Researcher: A protein surface that mixes greasy side chains, charges and exposed backbone poses a chemical problem: a binder has to shed water from it without leaving polar groups unpaired. Our target is a Pseudomonas antitoxin Xre/MbcA/ParS-like toxin-binding domain-containing protein.

The target sequence is: MIQNGISGSLERIAAASRLAEKVFESRPAAAQWMAKPNKALGGSAPVMLCETEIGARQVRSALLALEWGGTV

The starting antibody Fv is: VH: QVQLVQSGAEVKKPGASVKVSCKASGYTFTNAAIHWVRQAPGQGLEWMGRIVAGDGETKYAPRLQDRVTMTRDTSTSTVYMELSSLRSEDTAVYYCARLAAVGVAYWGQGTTVTVSS VL: DVVMTQSPLSLPVTLGQPASISCKSSQSLVDSNGYNDLNWFQQRPGQSPRRLIYWASNRASGVPDRFSGSGSGTDFTLKISRVEAEDVGVYYCMQDLQDPYTFGQGTRLEIK

Predicted structure:
Amino acid sequence: MIQNGISGSLERIAAASRLAEKVFESRPAAAQWMAKPNKALGGSAPVMLCETEIGARQVRSALLALEWGGTV
Amino acid sequence: QVQLVQSGAEVKKPGASVKVSCKASGYTFTNAAIHWVRQAPGQGLEWMGRIVAGDGETKYAPRLQDRVTMTRDTSTSTVYMELSSLRSEDTAVYYCARLAAVGVAYWGQGTTVTVSS
Amino acid sequence: DVVMTQSPLSLPVTLGQPASISCKSSQSLVDSNGYNDLNWFQQRPGQSPRRLIYWASNRASGVPDRFSGSGSGTDFTLKISRVEAEDVGVYYCMQDLQDPYTFGQGTRLEIK
């Protein structure tokens, strides 16, 4: 149960990273986006937002919005 | 293996309408938007609008908004663009495109629409 | 509407030499996340357009590293370090900061 928080974060980071790689079609660009503080997401890096389920959903939503042709 | 396949060439008279289809494959259709861009002979590119495939929400270029309609059918993964009250200046190649903000953009093969009397 | 202005409109280049295309926007293209929403497309004769660059400087997957983009705000540049025969075509910049998306007039690159 308690380990689910840590392994859950790692699983959420992995899932977001895979989606970012599909969206960017560039592993370096996806990694940079995941690690860079994002002002529109409240100033946290996407990788840090994945610490929670709510933050991970925000990251996923931001990535899918890029598929619409706009910014978050 | 993303692919956008458009319907065939059309010849229309002024005042008619044209409806072009764009069938998508190789990705989750409802996650993305499809944009339409046209190109008159020997001319540049003009963005016409987009439709978000998941919910059907549309945004049209103001110059065309009273004549253009975009729809989609999620059961066939197909987007449609209809342009009404055609004029000779609407003669162009019409492209559908998956134009994400980042990464590779995917374009259909283009559909030639010729408007002549 | 955001006006996109390219120069030159015609660019004859000797094979193996560099080429440079300018694109200027009528307003800043910096979005709320700090990215420049500026794209470069290539259209080879008889083909659909192909994205080369997004966010001013990021190469799309599969684009050769001889293509590079730079600039910020209102001034942007596409460079080809050594022009090859397959680079013949028309190059467009496009902004996707706000609707309607708008393109530059195009720059026709030819081998002289």
């Amino acid at each position: 149960m308690i380990q689910n928080g840590i392994s859950g974060s790692l699983e959420r980071i992995a899932a977001a990273s895979r989606l970012a790689e599909k969206v960017f079609e560039s592993r370096p660009a996806a990694a940079q986006w995941m690690a860079k503080p994002n002002k529109a997401l409240g100033g946290s890096a996407p990788v840090m937002l994945c610490e929670t389920e709510i933050g991970a959903r925000q990251v996923r939503s931001a990535l899918l919005a890029l598929e619409w042709g706009g910014t978050v | 293996q993303v692919q956008l396949v458009q319907s065939g060439a059309e010849v229309k008279k002024p005042g008619a309408s044209v409806k072009v289809s764009c069938k998508a494959s190789g990705y989750t259709f409802t996650n993305a938007a499809i944009h339409w861009v046209r190109q008159a002979p020997g001319q540049g590119l003009e963005w016409m609008g987009r439709i978000v495939a998941g919910d059907g929400e549309t945004k049209y270029a103001p110059r065309l908004q009273d004549r253009v309609t975009m729809t989609r059918d999620t059961s066939t993964s197909t987007v449609y663009m209809e342009l009404s009250s055609l004029r000779s200046e609407d003669t162009a190649v019409y492209y559908c495109a998956r134009l994400a903000a980042v990464g590779v953009a995917y374009w259909g093969q283009g559909t030639t629409v010729t408007v002549s009397s | 509407d955001v006006v996109m202005t390219q120069s030159p409109l015609s660019l004859p280049v000797t094979l193996g030499q560099p080429a440079s295309i300018s694109c200027k926007s009528s307003q800043s293209l910096v979005d709320s996340n700090g990215y420049n929403d500026l794209n470069w497309f290539q259209q080879r004769p008889g083909q659909s357009p192909r994205r080369l660059i997004y966010w001013a400087s990021n190469r799309a997957s599969g684009v050769p590293d001889r293509f590079s983009g730079s600039g910020s705000g209102t001034d942007f540049t596409l460079k080809i370090s050594r022009v090859e025969a397959e680079d013949v075509g028309v190059y467009y910049c496009m902004q996707d900061l706000q609707d309607p998306y708008t393109f530059g007039q195009g720059t026709r690159l030819e081998i002289k």

Modeller: All structures and outcomes here are computed, not measured. Numbering is sequential along each chain, with H: and L: marking the binder's heavy and light chains; target residues have no prefix. Each step is compared with the incumbent, the best design so far.

Researcher: Should H:Gly103Met with L:Tyr54Thr and L:Asn58Ser bind worse than the start?

Modeller: Yes, it is predicted to bind worse. H:Gly103 in CDR-H3 grazes Val23 and Phe24, framework L:Tyr54 brushes Phe24 and Ala29, and L:Asn58 in CDR-L2 just reaches Ala29. The variant has no reliable pose. Methionine may crowd the site, but the edits cannot be separated.

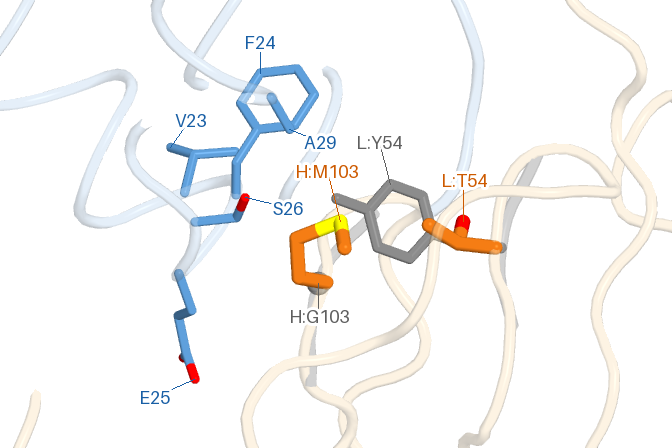
H:Gly103Met and L:Tyr54Thr are overlaid on the earlier pose near Val23, Phe24 and Ala29, with old side chains gray, new ones orange and target residues blue. Throughout, dashed lines are the polar contacts of just the one model drawn; the text counts only contacts that most of the models share.

Researcher: Rate H:Val52Gly with H:Ala100Ser and L:Tyr35Asp: helps, hurts or neutral?

Modeller: It hurts predicted binding. H:Val52 in CDR-H2 rests against Trp68, H:Ala100 in CDR-H3 meets Glu67, and L:Tyr35 in CDR-L1 skims Trp33. No dependable pose emerges afterwards, perhaps because the edits together remove nonpolar surface.

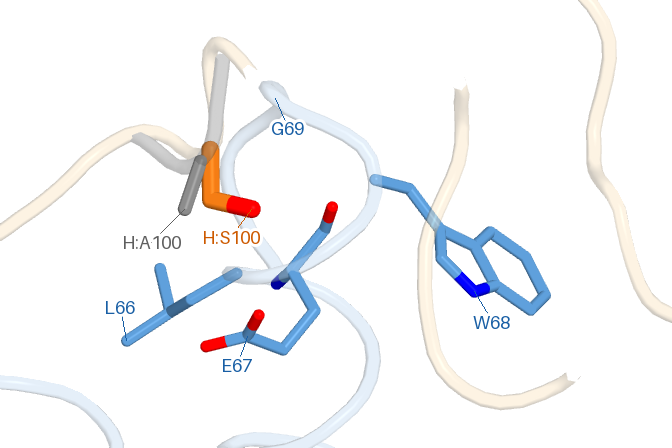
H:Ala100Ser is overlaid on the earlier pose beside Leu66, Glu67 and Trp68.

Researcher: How does L:Asp31Asn alter recognition?

Modeller: Predicted recognition improves, making this the incumbent. Neither side chain at this CDR-L1 position holds a steady target contact. Elsewhere, L:Asp96 gains packing against Gly70 and H:Val102 loses it against Leu66. Removing a negative charge may matter, but the contacts do not explain the gain.

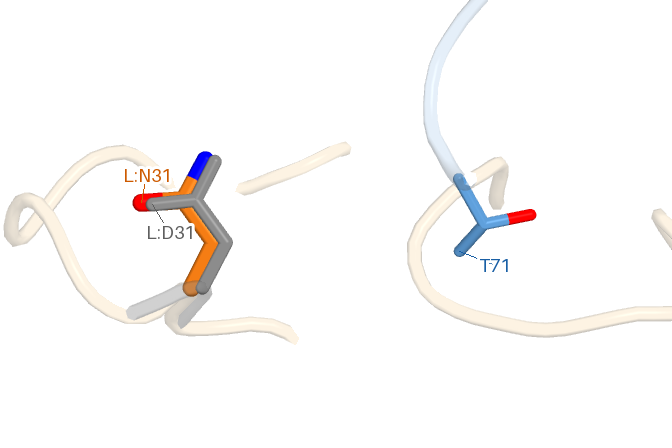
L:Asp31Asn is shown with target Thr71.

Researcher: Tag H:Ala33Gly with L:Ser32Gly and L:Tyr35Lys: better, worse or tie.

Modeller: Worse, by prediction. The pose changes: H:33 in CDR-H1 trades packing against Trp68 for a backbone hydrogen bond to Glu25. L:32 swaps a faint Lys39 contact for a backbone bond to Arg18, and L:35 loses its light touch on Trp33 and Lys36. The glycines may loosen both loops.

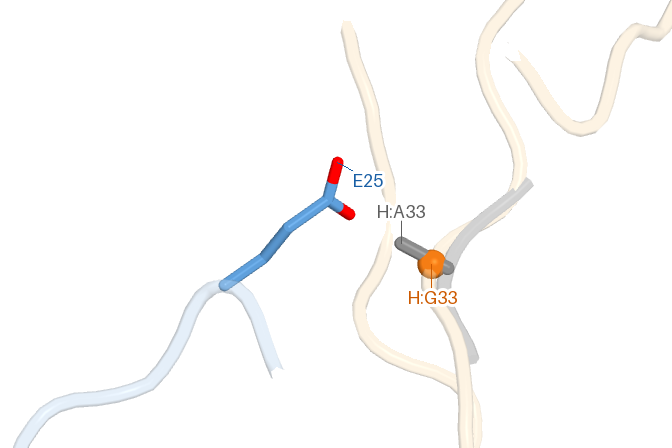
H:Ala33Gly is shown near Glu25, with the old binder laid onto the new pose.

Researcher: Does H:Lys59Ile outperform the incumbent?

Modeller: No, it is predicted to underperform badly. This CDR-H2 lysine has no steady target contact, yet isoleucine leaves the binder without a reliable pose. The contacts offer no explanation.

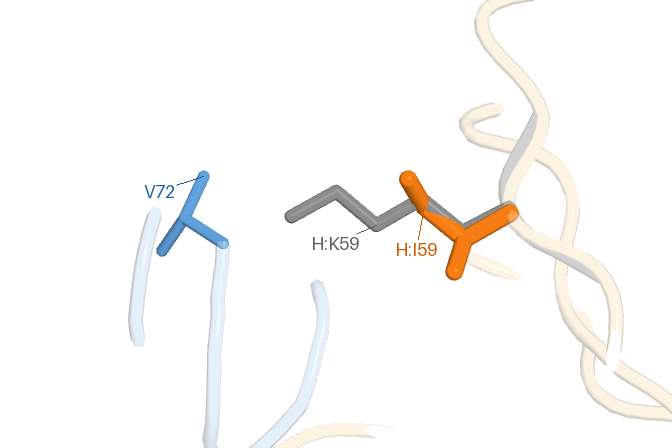
H:Lys59Ile is overlaid on the earlier pose with target Val72.

Researcher: Tell me what H:Asn31Arg with H:Val104Ser does to affinity.

Modeller: It raises predicted affinity, and both edits carry forward. In CDR-H3, serine keeps the backbone bond to Glu25 and replaces valine's packing with another hydrogen bond, as suits a carboxylate. In CDR-H1, arginine retains the Leu64 packing and backbone bond to Trp68, though it approaches the like charges of Lys22 and Arg60. L:Tyr35 also settles against Lys36. Neither edit can take sole credit.

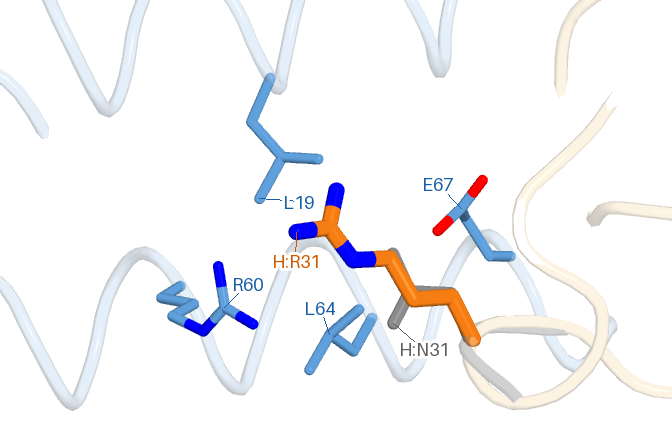
H:Asn31Arg is shown with Leu19, Arg60, Leu64 and Glu67.

Researcher: Should L:Tyr101Phe bind worse than the incumbent?

Modeller: Yes, far worse in the prediction. This CDR-L3 tyrosine hydrogen-bonds to the Gly70 backbone. Phenylalanine lacks the hydroxyl and instead lies against Gly69, while L:Tyr54 loses its packing against Phe24. The missing bond plausibly matters in this setting.

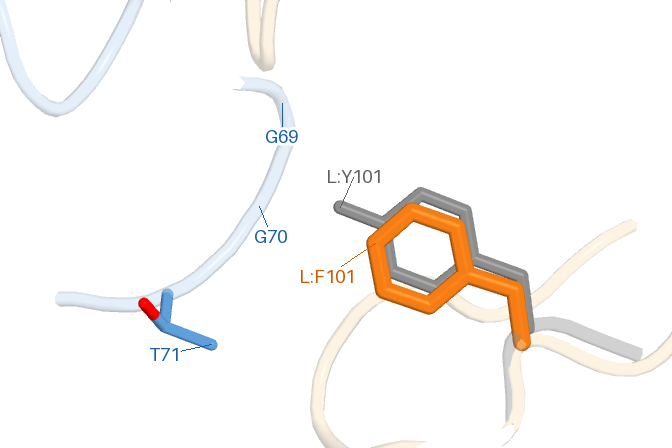
L:Tyr101Phe is shown beside Gly69, Gly70 and Thr71.

Researcher: Rate L:Tyr101Phe combined with H:Val52Ser and H:Glu57Asp.

Modeller: It helps predicted binding, and all three join the incumbent. H:Ser52 hydrogen-bonds to Trp68 where valine packed, L:Phe101 gives up the Gly70 bond to rest against Thr71, and H:57 in CDR-H2 has no steady contact either way.

Nearby bonds rearrange. H:Ala33 gains a backbone bond with Trp68 as H:Arg31 loses one, and H:His35 switches from the backbone of Trp68 to that of Gly69. H:Arg50 gains packing against Gly70, while H:Ala101 loses it against Gly69. Since phenylalanine alone fares so poorly, I infer that the heavy-chain edits change what this position needs.

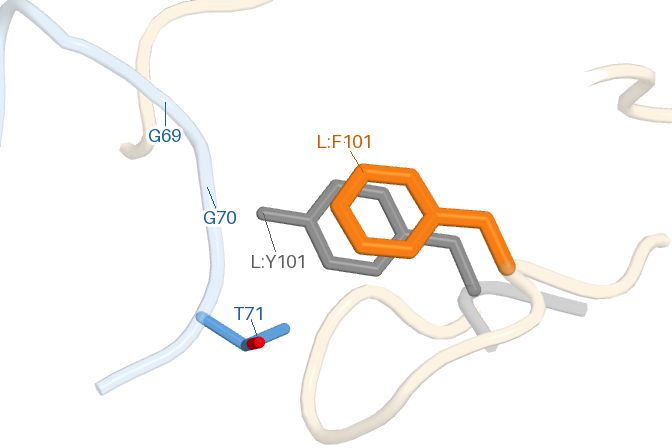
L:Tyr101Phe in the combined variant is shown with Gly69, Gly70 and Thr71.

Researcher: How does H:Val102Asn alter recognition?

Modeller: Predicted recognition worsens sharply. This CDR-H3 valine nestles among Val23, Phe24 and Leu66, and asparagine yields no trustworthy pose. An amide probably pays to lose its water there without finding hydrogen-bond partners.

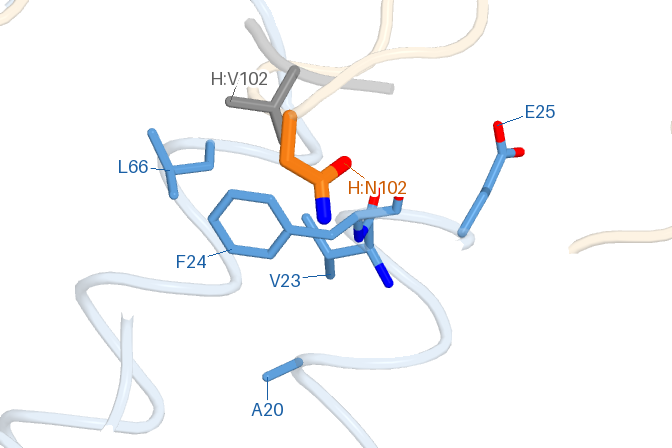
H:Val102Asn is overlaid on the earlier pose among Val23, Phe24 and Leu66.

Researcher: Is H:Arg31His with L:Trp55Ile and L:Asp96Gln better, worse or a tie?

Modeller: Far worse, as modelled. L:Trp55 in CDR-L2 spans Phe24, Trp33 and Leu66, whereas isoleucine merely brushes Val72. Histidine exchanges arginine's packing against Leu64 and Glu67 for a backbone bond to Trp68, and L:96 in CDR-L3 shifts a faint contact from Thr71 to Gly69. Despite new packing elsewhere, H:Ala33 and H:His35 lose their bonds to Trp68 and Gly69. Losing the broad indole ring is a plausible cause, though not an isolated one.

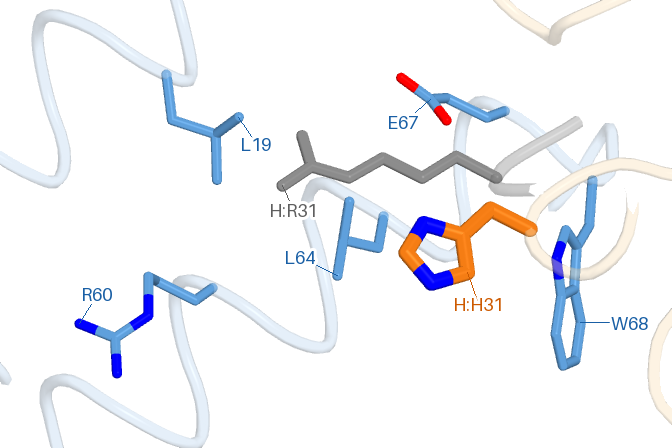
H:Arg31His is shown with Arg60, Leu64, Glu67 and Trp68.

Researcher: Does H:Tyr106Arg with L:Trp55Val outperform the incumbent?

Modeller: No, its computed binding falls far short. H:Tyr106 in CDR-H3 both leans on and hydrogen-bonds to Glu25; arginine hardly reaches it, despite the opposite charge. Valine at L:55 meets Val72 instead of the tryptophan's hydrophobic patch. Either loss could be responsible.

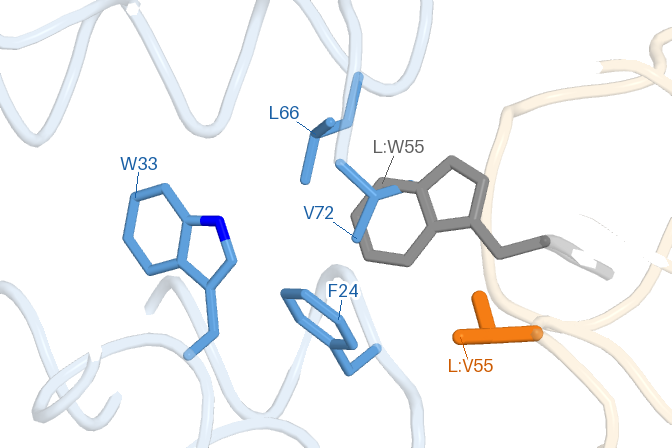
L:Trp55Val is shown with Phe24, Trp33, Leu66 and Val72.

Researcher: What do H:Leu99Asp, L:Tyr54Phe and L:Phe101Tyr together do to affinity?

Modeller: They lower predicted affinity greatly. In the incumbent, H:Leu99 in CDR-H3 grazes Gly69, L:Tyr54 lies against Phe24, and L:Phe101 against Thr71. The variant has no settled pose. Burying an aspartate could be costly, but this step cannot assign blame.

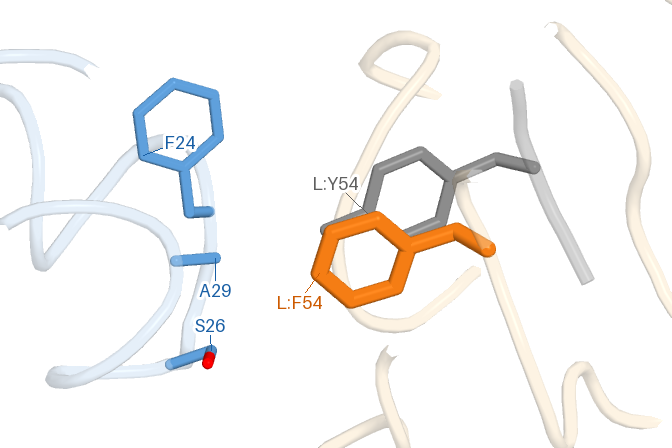
L:Tyr54Phe is shown near Phe24, Ser26 and Ala29.

Researcher: Should H:Gly103Val bind worse than the incumbent?

Modeller: Yes, it is expected to bind far worse. Glycine skims Val23, Phe24 and Glu25, and valine gives no reliable pose. The loop may lack room for a side chain or need glycine's backbone angles, consistent with the earlier methionine variant.

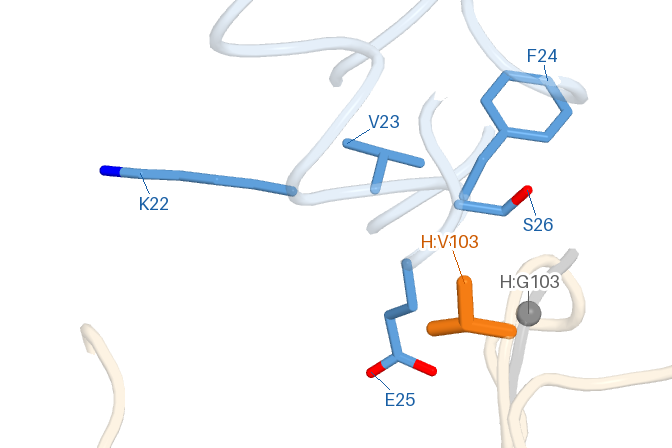
H:Gly103Val is overlaid on the earlier pose beside Val23, Phe24 and Glu25.

Researcher: Does L:Asn33Thr with L:Asp96Phe help, hurt or make no difference?

Modeller: It hurts badly in the prediction. In CDR-L1, threonine still touches Ala40 but loses asparagine's hydrogen bond to its backbone, perhaps for lack of reach. Phenylalanine, like aspartate, only brushes Thr71, so its bulk adds little contact. H:His35 also loses its Gly69 bond. The two effects remain entangled.

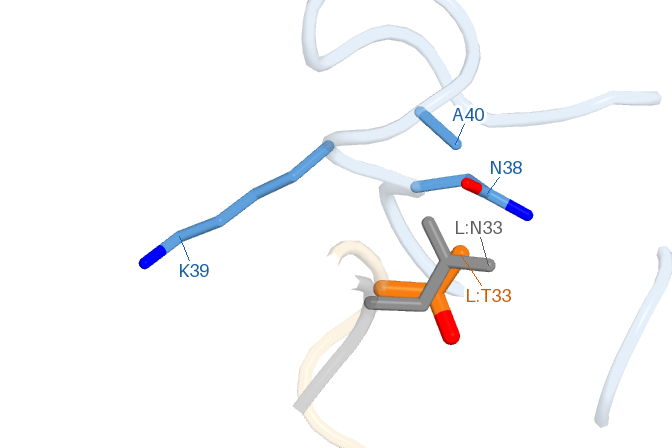
L:Asn33Thr is shown with Asn38, Lys39 and Ala40.

Researcher: How does H:Arg31Phe with H:Gly103Pro and L:Phe101Tyr alter recognition?

Modeller: Modelled recognition becomes much worse. No dependable pose remains to compare with arginine's packing against Leu64 and Glu67 or L:Phe101's against Thr71. Proline may distort the loop beside Phe24, in keeping with the other H:Gly103 replacements, though its companions could contribute.

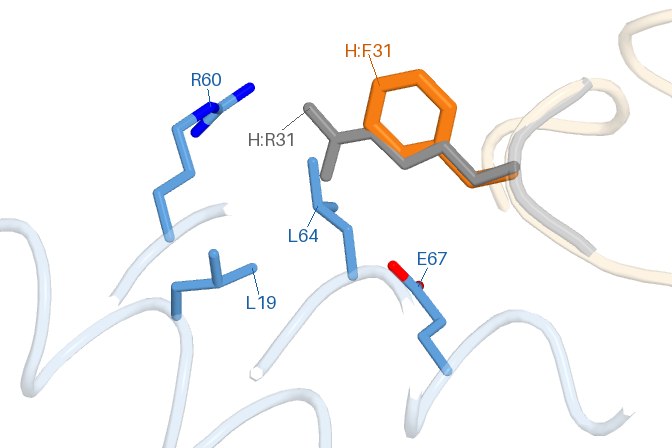
H:Arg31Phe is overlaid on the earlier pose near Arg60, Leu64 and Glu67.

Researcher: Tag H:Arg31Asp alone: better, worse or tie.

Modeller: Far worse, by prediction, even though it removes a like charge near Arg60. Aspartate keeps the Leu64 contact and gains a backbone bond to Trp68, but no longer packs against Glu67, which may repel it. The H:Ala33 bond to Trp68, H:His35 bond to Gly69 and H:Arg50 packing against Gly70 disappear. New bonds from L:Asn33 to Asn38 and Lys39 apparently cannot compensate.

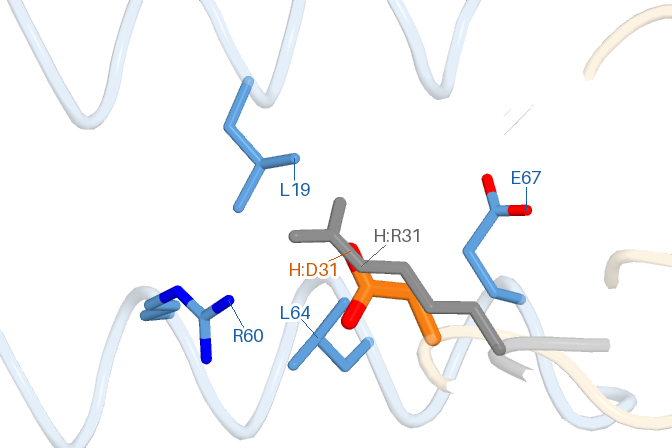
H:Arg31Asp is shown with Leu19, Arg60, Leu64 and Glu67.

Researcher: Does L:Tyr35Trp outperform the incumbent?

Modeller: No, it is predicted to underperform. Tyrosine lightly touches Trp33 and Lys36; tryptophan presses against Gln32 and Lys36, and its loop gains bonds to Asn38 and Ala40. However, H:Arg31, H:Val102 and H:Tyr106 lose packing against Leu64, Leu66 and Glu25 respectively. A closer light-chain fit may come at the heavy chain's expense.

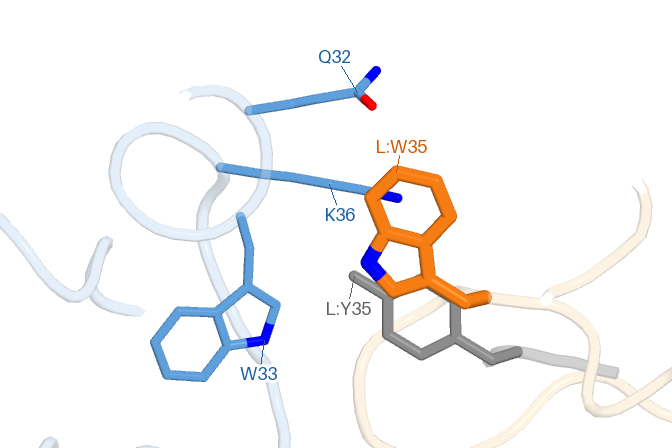
L:Tyr35Trp is shown with Gln32, Trp33 and Lys36.

Researcher: Which design is best overall?

Modeller: The incumbent carrying H:Asn31Arg, H:Val52Ser, H:Glu57Asp, H:Val104Ser, L:Asp31Asn and L:Tyr101Phe. It is predicted to bind far better than the start, with a confidently modelled interface.

Its sequence is: VH: QVQLVQSGAEVKKPGASVKVSCKASGYTFTRAAIHWVRQAPGQGLEWMGRISAGDGDTKYAPRLQDRVTMTRDTSTSTVYMELSSLRSEDTAVYYCARLAAVGSAYWGQGTTVTVSS VL: DVVMTQSPLSLPVTLGQPASISCKSSQSLVNSNGYNDLNWFQQRPGQSPRRLIYWASNRASGVPDRFSGSGSGTDFTLKISRVEAEDVGVYYCMQDLQDPFTFGQGTRLEIK

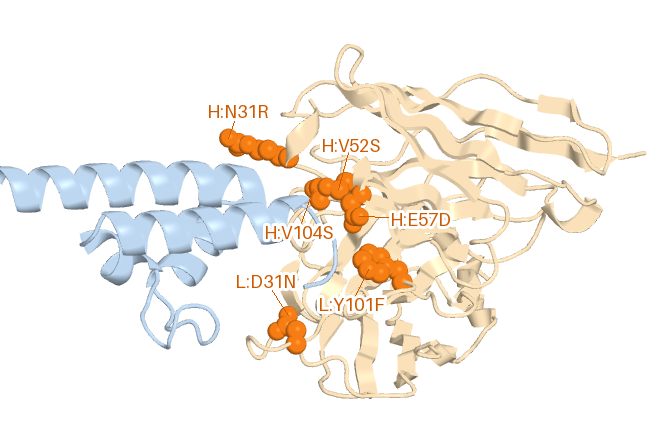
The whole complex is shown with the target pale blue, the binder pale orange and side chains that differ from the start as orange spheres.

Researcher: What does this target want from a binder?

Modeller: The predictions favor hydrophobic cover around Phe24 and Leu66, supplied by H:Val102 and the broad ring of L:Trp55, with glycine at H:103. At Glu25 they favor neutral hydrogen-bond donors, H:Ser104 and H:Tyr106. Glu67 takes a salt bridge from H:Arg98 and packing from H:Arg31.

The backbone from Leu66 to Gly69 bonds with H:Ala101, H:Ala33 and H:His35, and that of Ala40 with L:Asn33. Thr71 bonds with H:Arg50 and L:Asp99 and rests against L:Phe101, which is favored only alongside H:Ser52 and H:Asp57.

Single edits argue against an amide at H:102, bulk at H:103, an acid at H:31, isoleucine at H:59 and tryptophan at L:35. Combined edits also caution, less directly, against shrinking L:Trp55. The predictions favor preserving the hydrophobic patch and backbone bonds over adding contacts at the rim.